# Mutating a nanobody against a PDZ domain-containing protein

The target was a PDZ domain-containing protein from Euteleostomi.

Target sequence: MSKVIQKKNHWITKVNDCLVIRGACRELNVDLRGGAEHGEFAYIGQVREDAVVYQDGKLCEGELLLEVEGLPVSGLPLYDILNVIKFCKDPVRLKTVRQAGSLEFSPGIDMKPA

Starting nanobody, numbered sequentially rather than by an antibody scheme: DVQLVESGGGLVQPGGSLRLSCAASGFTFDYFTMGWFRQAPGKEREFIGTIFPSGGRPWYAVSEKGRFTISRDNSKNTLYLQMNSLRPEDTAVYYCARATRSAPPGEYDYWGQGTLVTVSS

Predicted complex (target, then binder):
Amino acid sequence: MSKVIQKKNHWITKVNDCLVIRGACRELNVDLRGGAEHGEFAYIGQVREDAVVYQDGKLCEGELLLEVEGLPVSGLPLYDILNVIKFCKDPVRLKTVRQAGSLEFSPGIDMKPA
Amino acid sequence: DVQLVESGGGLVQPGGSLRLSCAASGFTFDYFTMGWFRQAPGKEREFIGTIFPSGGRPWYAVSEKGRFTISRDNSKNTLYLQMNSLRPEDTAVYYCARATRSAPPGEYDYWGQGTLVTVSS
């Protein structure tokens, strides 16, 4: 748990709203991973920091993906989530929550490293 | 042997309503995300929205202020598009399509023949 979490060590999930601009290449420049077909929640993978363009907010690797364009993604396979992103207009709205210290599974104990 | 057949199109006055149907056969309908598209004369095909098999949740690509509603009836292998408060700019051929369940994401591999909706006084 980081020191930032200690000031926000209430188990209140901090939801992050992010607007990403893909431009003409239609590349999000953010990996999405997980999904229901893998028995996982969807989450943010590698962020290409030199290429990603934000209109607002920021994404960090490891954040759980809650919504895409207002669609709750819980229970969706990743290919359905990516389908929605393909047909979004810019900016693409992503709602996320920080996984470390999050209570989405249980208290932070479930997030312990292997 | 995958077939998608749209019906319910026709001539309607502005402000009117239509319900389009898409009868699906030749595959396990319950497993697939389905979508509605339209193409106005001389325009690119436009994505309207999609509906997921799990929970039947729709998602709409454009803000139509709730004028269009996508639904499905898995017991009848049928996809629906309810269109209300129709406007002349809604004139188009409407297509249903089946989303792939694999990479590349966002591809639709089977399409219906389309049904024409004309909104005119």

All structures and effects on binding described here came from computed models of the complex, not from measurements.

## 1. T33S and P58E

In the starting nanobody, T33 in CDR1 hydrogen-bonded to target D80, and P58 in CDR2 grazed target L71. Computed binding went up with the two mutations. S33 kept the hydrogen bond and E58 remained peripheral, while binder R57 gained contact with target L71 and binder F52 lost contact with target V84. These shifts did not clearly explain the gain. The mutant became the baseline, the design on which further mutants were built until one surpassed it.

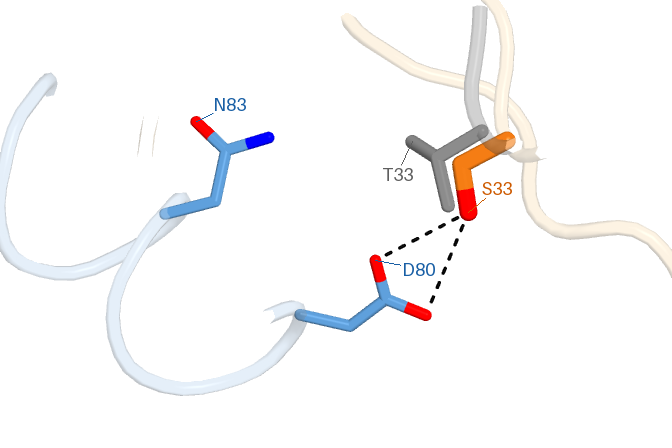
T33S beside target D80 and N83, with the old side chain gray, the new one orange and target residues blue. Only one of the repeated predictions is pictured each time, with dashes for its possible hydrogen bonds; the text counts only contacts that most of the models share.

## 2. R57H and G106F

R57 in CDR2 lay against target L71 and L76 and hydrogen-bonded to the target backbone at P72 and S74. In CDR3, the backbone of G106 bonded to target K86. The mutant was predicted to bind far more weakly, and no reliable pose emerged. Histidine may have lacked arginine's reach, or phenylalanine may have distorted CDR3.

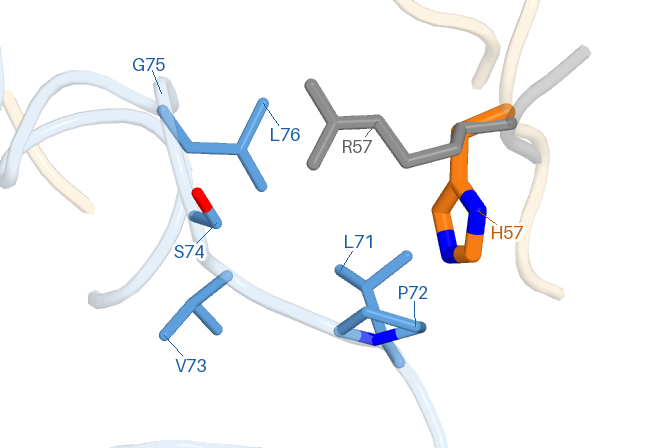
R57H laid onto the baseline pose, beside target L71 through L76.

## 3. F52E and R57K

F52 in CDR2 rested on target L71, L76 and D80, while R57 held the neighboring target loop. Computed binding fell sharply, and the nanobody could not be placed with confidence. A carboxylate against two leucines was a plausible cause, although the lysine may have contributed.

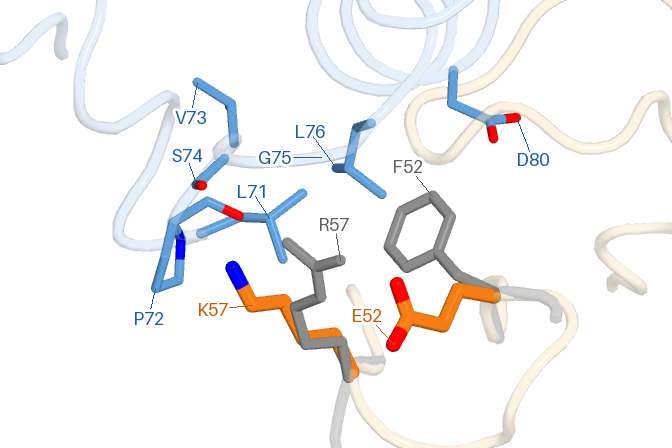
F52E and R57K laid onto the baseline pose, with target L71 through L76 and D80.

## 4. S33I and G55I

S33 supplied the hydrogen bond to target D80, whereas G55 in CDR2 made no lasting contact. The pair was predicted to diminish binding greatly. No dependable complex was modelled, but isoleucine lacks serine's hydroxyl, and its branched side chain might also have strained the loop at position 55.

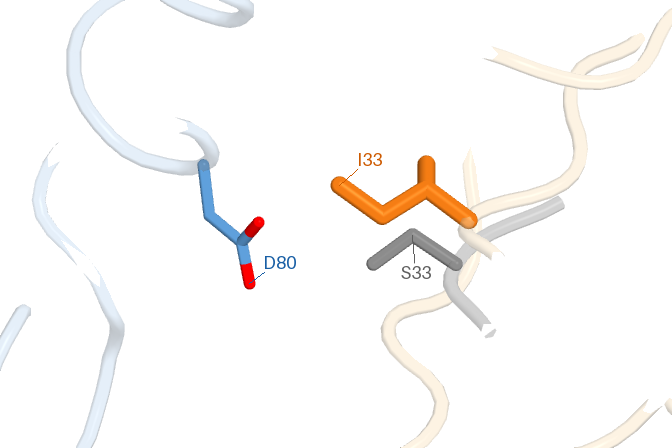
S33I near target D80.

## 5. R101W and S102A

Both CDR3 residues faced target Y79, with R101 packed against it and S102 only brushing it. The mutant was predicted to bind more weakly. W101 still met the tyrosine, while A102 had no stable contact. An aromatic ring may have been a poor substitute for a flexible, charged chain, though the serine's loss could also have mattered.

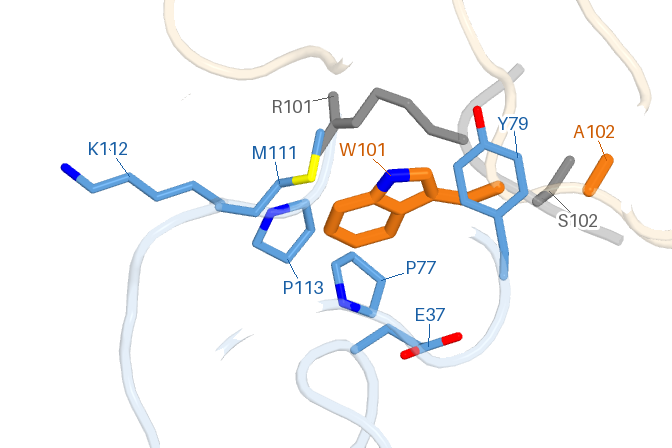
R101W and S102A among target residues including E37, P77, Y79 and P113.

## 6. S33A and R101A

These mutations shortened S33, which bonded to target D80, and R101, which leaned on target Y79. Computed binding went down. A33 lost the hydrogen bond and scarcely reached D80, while A101 still touched Y79, now joined by binder P105. The missing hydroxyl and the missing arginine side chain were both plausible costs.

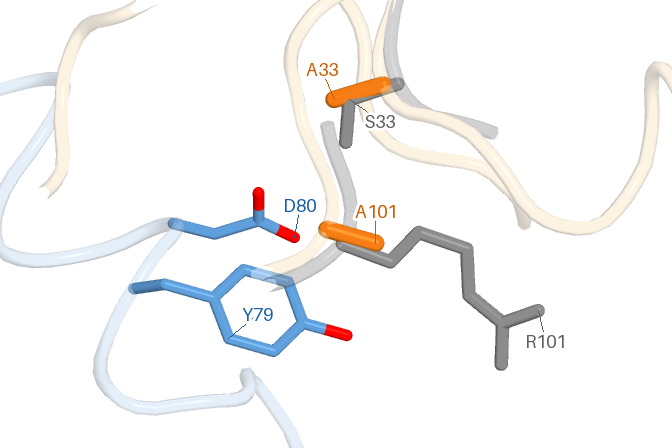
S33A and R101A with target Y79 and D80.

## 7. R101I

Here R101, the partner of target Y79, was changed alone. Isoleucine was predicted to diminish binding. Both I101 and binder P105 packed against the tyrosine, so nonpolar contact by itself seemed insufficient. Arginine's length or positive charge, which can interact favorably with an aromatic ring, probably mattered.

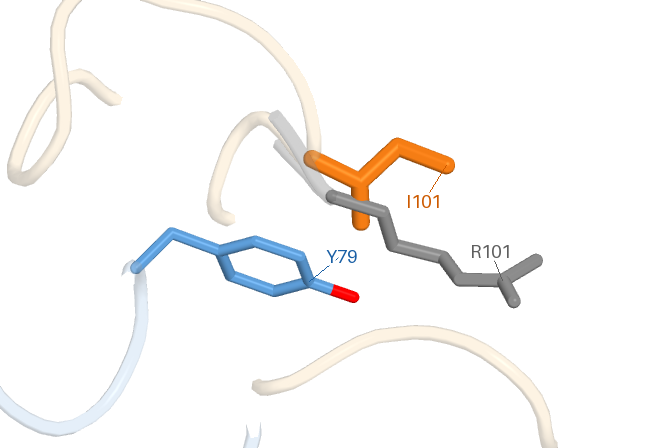
R101I beside target Y79.

## 8. F52L

The ring of F52 spanned target L71, L76 and D80. With leucine in its place, computed binding dropped steeply. L52 retained L76 and D80 but no longer reached L71. Because this mutation stood alone and preserved hydrophobicity, it suggested that the site needed the size and flat shape of the ring.

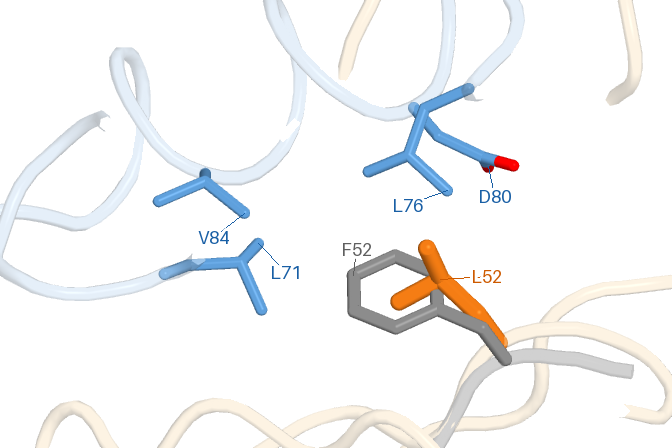
F52L with target L71, L76, D80 and V84.

## 9. P53S and S54A

Neither P53 nor S54, both in CDR2, touched the target consistently. The mutant was predicted to bind more tightly and became the baseline. S53 still made no steady contact, A54 lightly touched target G75 and L76, and binder F52 regained target V84. Removing proline may have let the loop settle, or alanine may have suited the nonpolar surface, but the two effects were not separated.

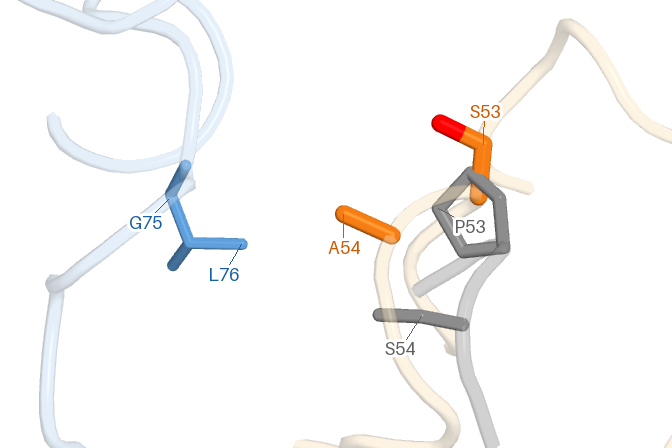
P53S and S54A near target G75 and L76.

## 10. F29D and R101A

F29 in CDR1 had no regular target partner, while R101 lay on target Y79. A large fall in computed binding followed the two mutations. D29 stayed off the target and A101 kept Y79. Binder Y31 gained contacts with target P77, Y79 and D80, but binder G106 lost its bond to target K86, and binder Y108 its packing against target N83. Replacing a phenylalanine that probably supported CDR1 may have compounded the loss of arginine.

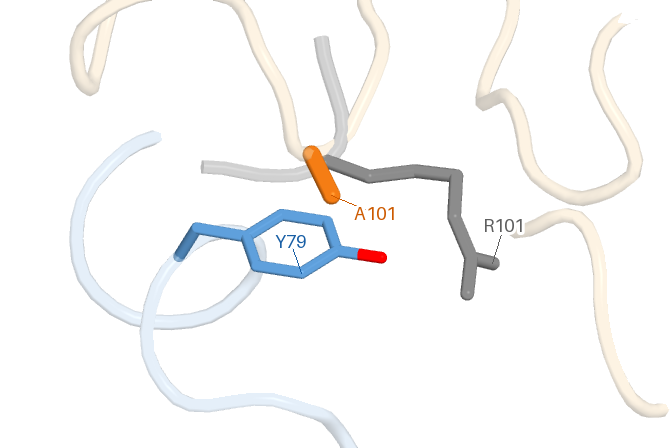
R101A beside target Y79.

## 11. R101W and P105Q

In CDR3, R101 and P105 rested on Y79 and L82 of the target helix, respectively. This mutant was predicted to bind much more weakly. W101 kept Y79, but Q105 found no steady partner. Target N83 bonded to the backbone of binder E107 instead of to binder Y108, and binder W59 lost target F87 while gaining a bond to the backbone of target E69. The mutations seemed to disturb the interface well beyond their own sites.

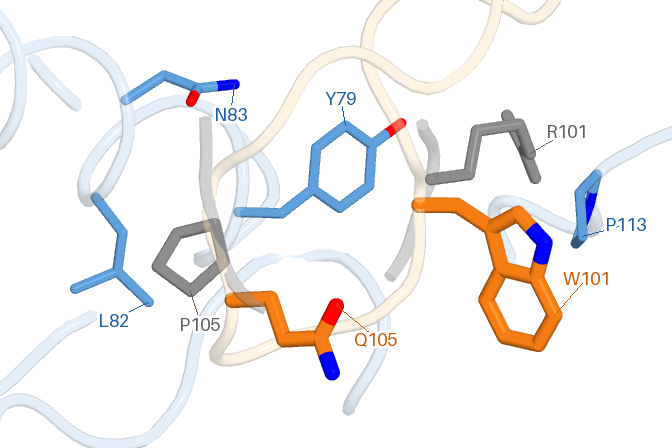
R101W and P105Q with target Y79, L82, N83 and P113.

## 12. W59H

W59 in CDR2 covered a broad target patch of E69, L71, V84, F87 and C88. This single mutation was predicted to diminish binding severely. H59 retained only V84, and binder R57 lost its packing against target L71. The smaller, more polar ring apparently could not cover this largely hydrophobic surface.

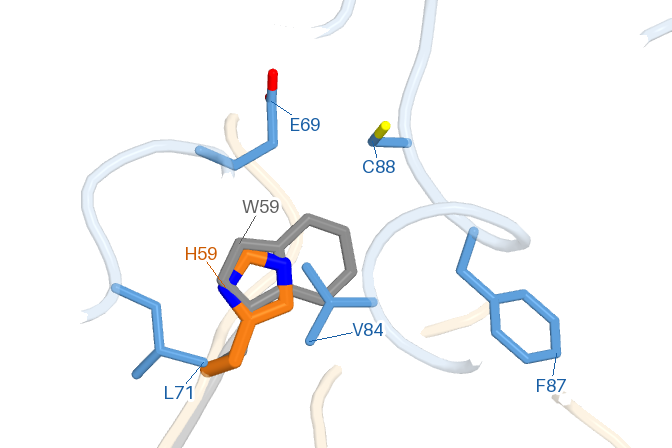
W59H with target E69, L71, V84, F87 and C88.

## 13. S33R and F52L

S33 bonded to target D80, and F52 contacted target L71, L76, D80 and V84. Computed binding went far down, and the models gave no trustworthy pose. F52L had already been costly alone. Arginine might in principle have paired with D80, but it brought no rescue, perhaps because it was too long for the space.

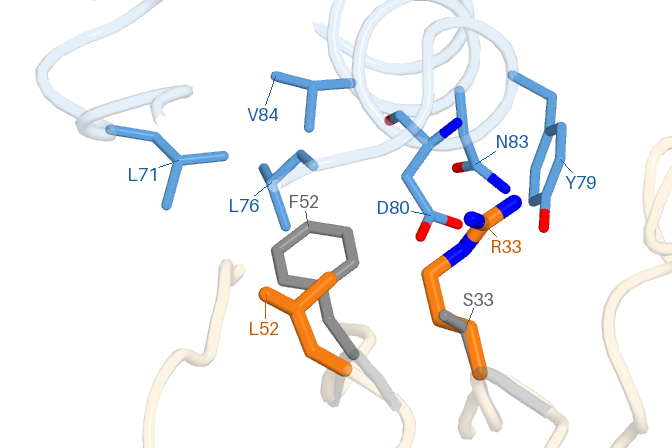
S33R and F52L laid onto the baseline pose, with target residues including L71, L76, D80 and V84.

## 14. W59Y and P105F

W59 bridged the target's loop and helix, from E69 and L71 to V84, F87 and nearby C88, while P105 touched target L82. Weaker binding was predicted for the mutant. Y59 held only E69 and V84, whereas F105 reached target Y79 as well as L82. The added contact probably failed to offset the lost coverage, and may not have been favorable itself.

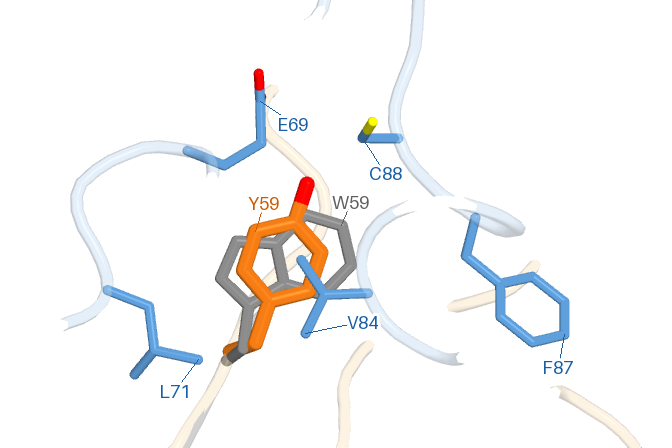
W59Y with target E69, L71, V84, F87 and C88.

## 15. P105G

P105, which packed against target L82, was next replaced on its own. Glycine was predicted to boost binding, and the mutant became the baseline. G105 only skimmed target Y79, L82, N83 and K86, so direct packing did not explain the gain. A freer backbone may have let CDR3 lie along the helix with less strain.

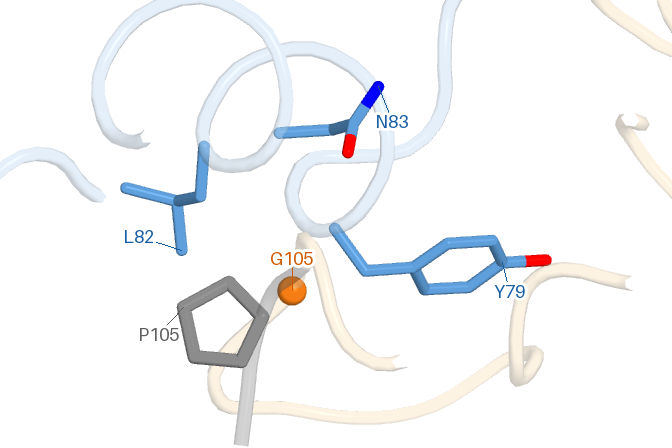
P105G near target Y79, L82 and N83.

## 16. G106L and Y108K

The G106 backbone bonded to target K86, and Y108, also in CDR3, bonded to target N83 and lay against target F87. Computed binding declined greatly. Neither new residue held a steady contact, and the pose shifted. Binder T100, P104 and D109 engaged target N83, L82 and K86, respectively, but binder R57 lost target L71 and binder W59 lost target F87 and C88. One or both original residues probably helped to orient the nanobody.

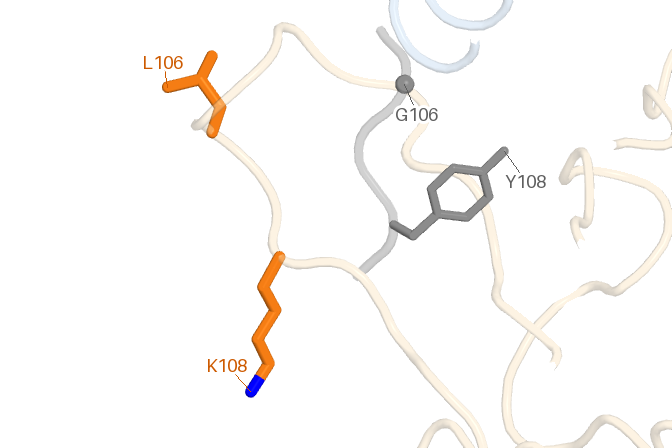
G106L and Y108K, with the baseline nanobody laid onto the mutant's pose.

## 17. R57K and G106D

R57 contacted target L71 and L76 and the backbone of P72 and S74, while G106 bonded to target K86. The mutant was predicted to bind more weakly. K57 preserved the backbone bonds and L71 but lost L76, and D106 formed no lasting contact, even with the oppositely charged K86. Either the reduced packing or the lost glycine bond could have been responsible.

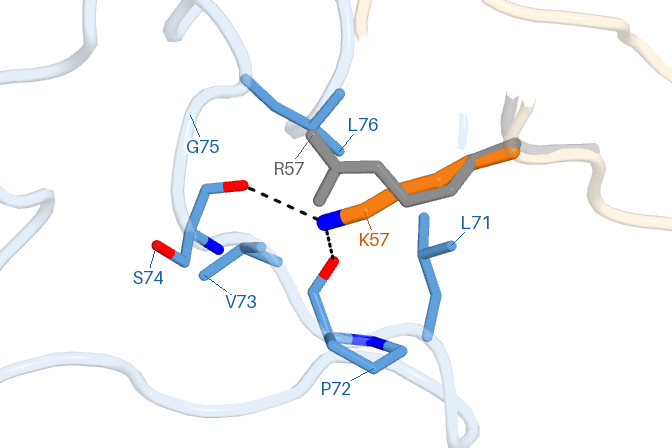
R57K beside target L71 through L76.

## 18. F52Y and Y108W

In this baseline, F52 lay on target L71, L76 and D80, and Y108 engaged target N83 and F87. Enlarging both aromatic residues lowered computed binding. Y52 kept its packing and bonded to the D80 backbone, while W108 kept F87 but lost the N83 bond. Binder T50 bonded to N83 instead, and binder W59 to the backbone of target E69. The new hydrogen bonds may not have repaid the cost of burying polar groups or fitting larger side chains.

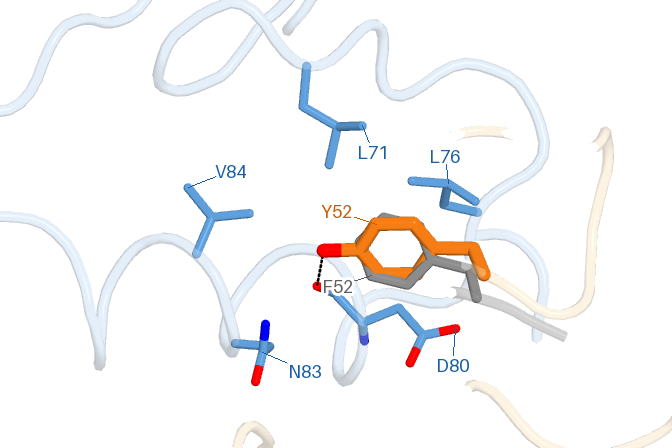
F52Y with target L71, L76, D80, N83 and V84.

## 19. E58M and G105V

E58 grazed target L71, and G105 lightly touched the target helix. Together the mutations were predicted to diminish binding. M58 remained marginal, while V105 packed against target Y79 and L82. Valine may have restricted the loop again, although an effect of losing the glutamate could not be excluded.

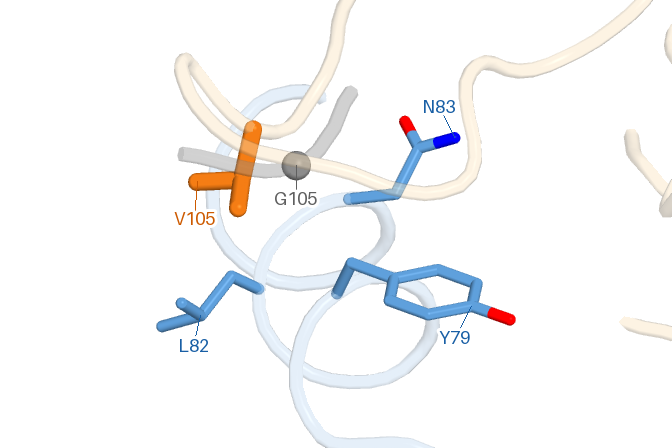
G105V near target Y79, L82 and N83.

## The resulting design and the target's preferences

The best design was mutant 15, which carried T33S, P53S, S54A, P58E and P105G. It had a confidently modelled interface and was predicted to bind far more tightly than the starting nanobody.

Final sequence: DVQLVESGGGLVQPGGSLRLSCAASGFTFDYFSMGWFRQAPGKEREFIGTIFSAGGREWYAVSEKGRFTISRDNSKNTLYLQMNSLRPEDTAVYYCARATRSAPGGEYDYWGQGTLVTVSS

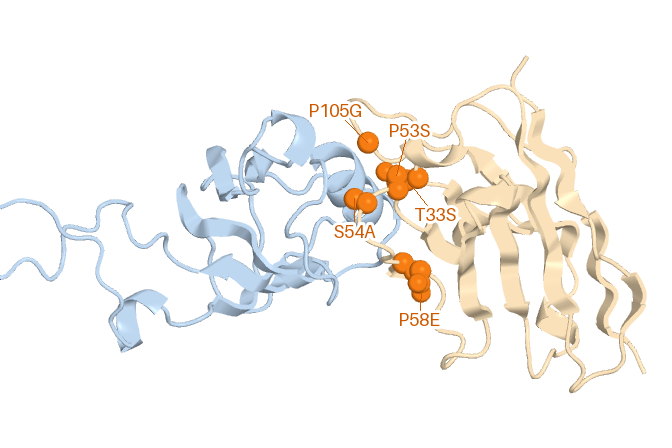
The final complex, with the target pale blue, the nanobody pale orange and the mutated side chains as orange spheres.

The predictions favored aromatic coverage of the target's hydrophobic surface. Binder F52 lay over target L71 and L76, and binder W59 stretched from target L71 to V84 and F87. Shrinking either was very costly. Framework residues F37 and F47 also contacted target F87, but were never varied.

Around this core, the models favored a small hydroxyl side chain at binder position 33 for target D80, arginine at 57 for the target backbone at P72 and S74, and arginine at 101 for target Y79. They also favored glycine at 105, glycine at 106 for the backbone bond to target K86, and tyrosine at 108 for target N83 and F87. Of these, only positions 101 and 105 were tested singly.

The changes to avoid, on these predictions, were smaller or charged replacements for the central aromatics, bulky residues at 33, 105 or 106, and removal of either arginine. Extra contacts did not guarantee tighter computed binding. The gains came from mutants that kept the main contacts and adjusted the loops around them, each time with the replacement of a proline.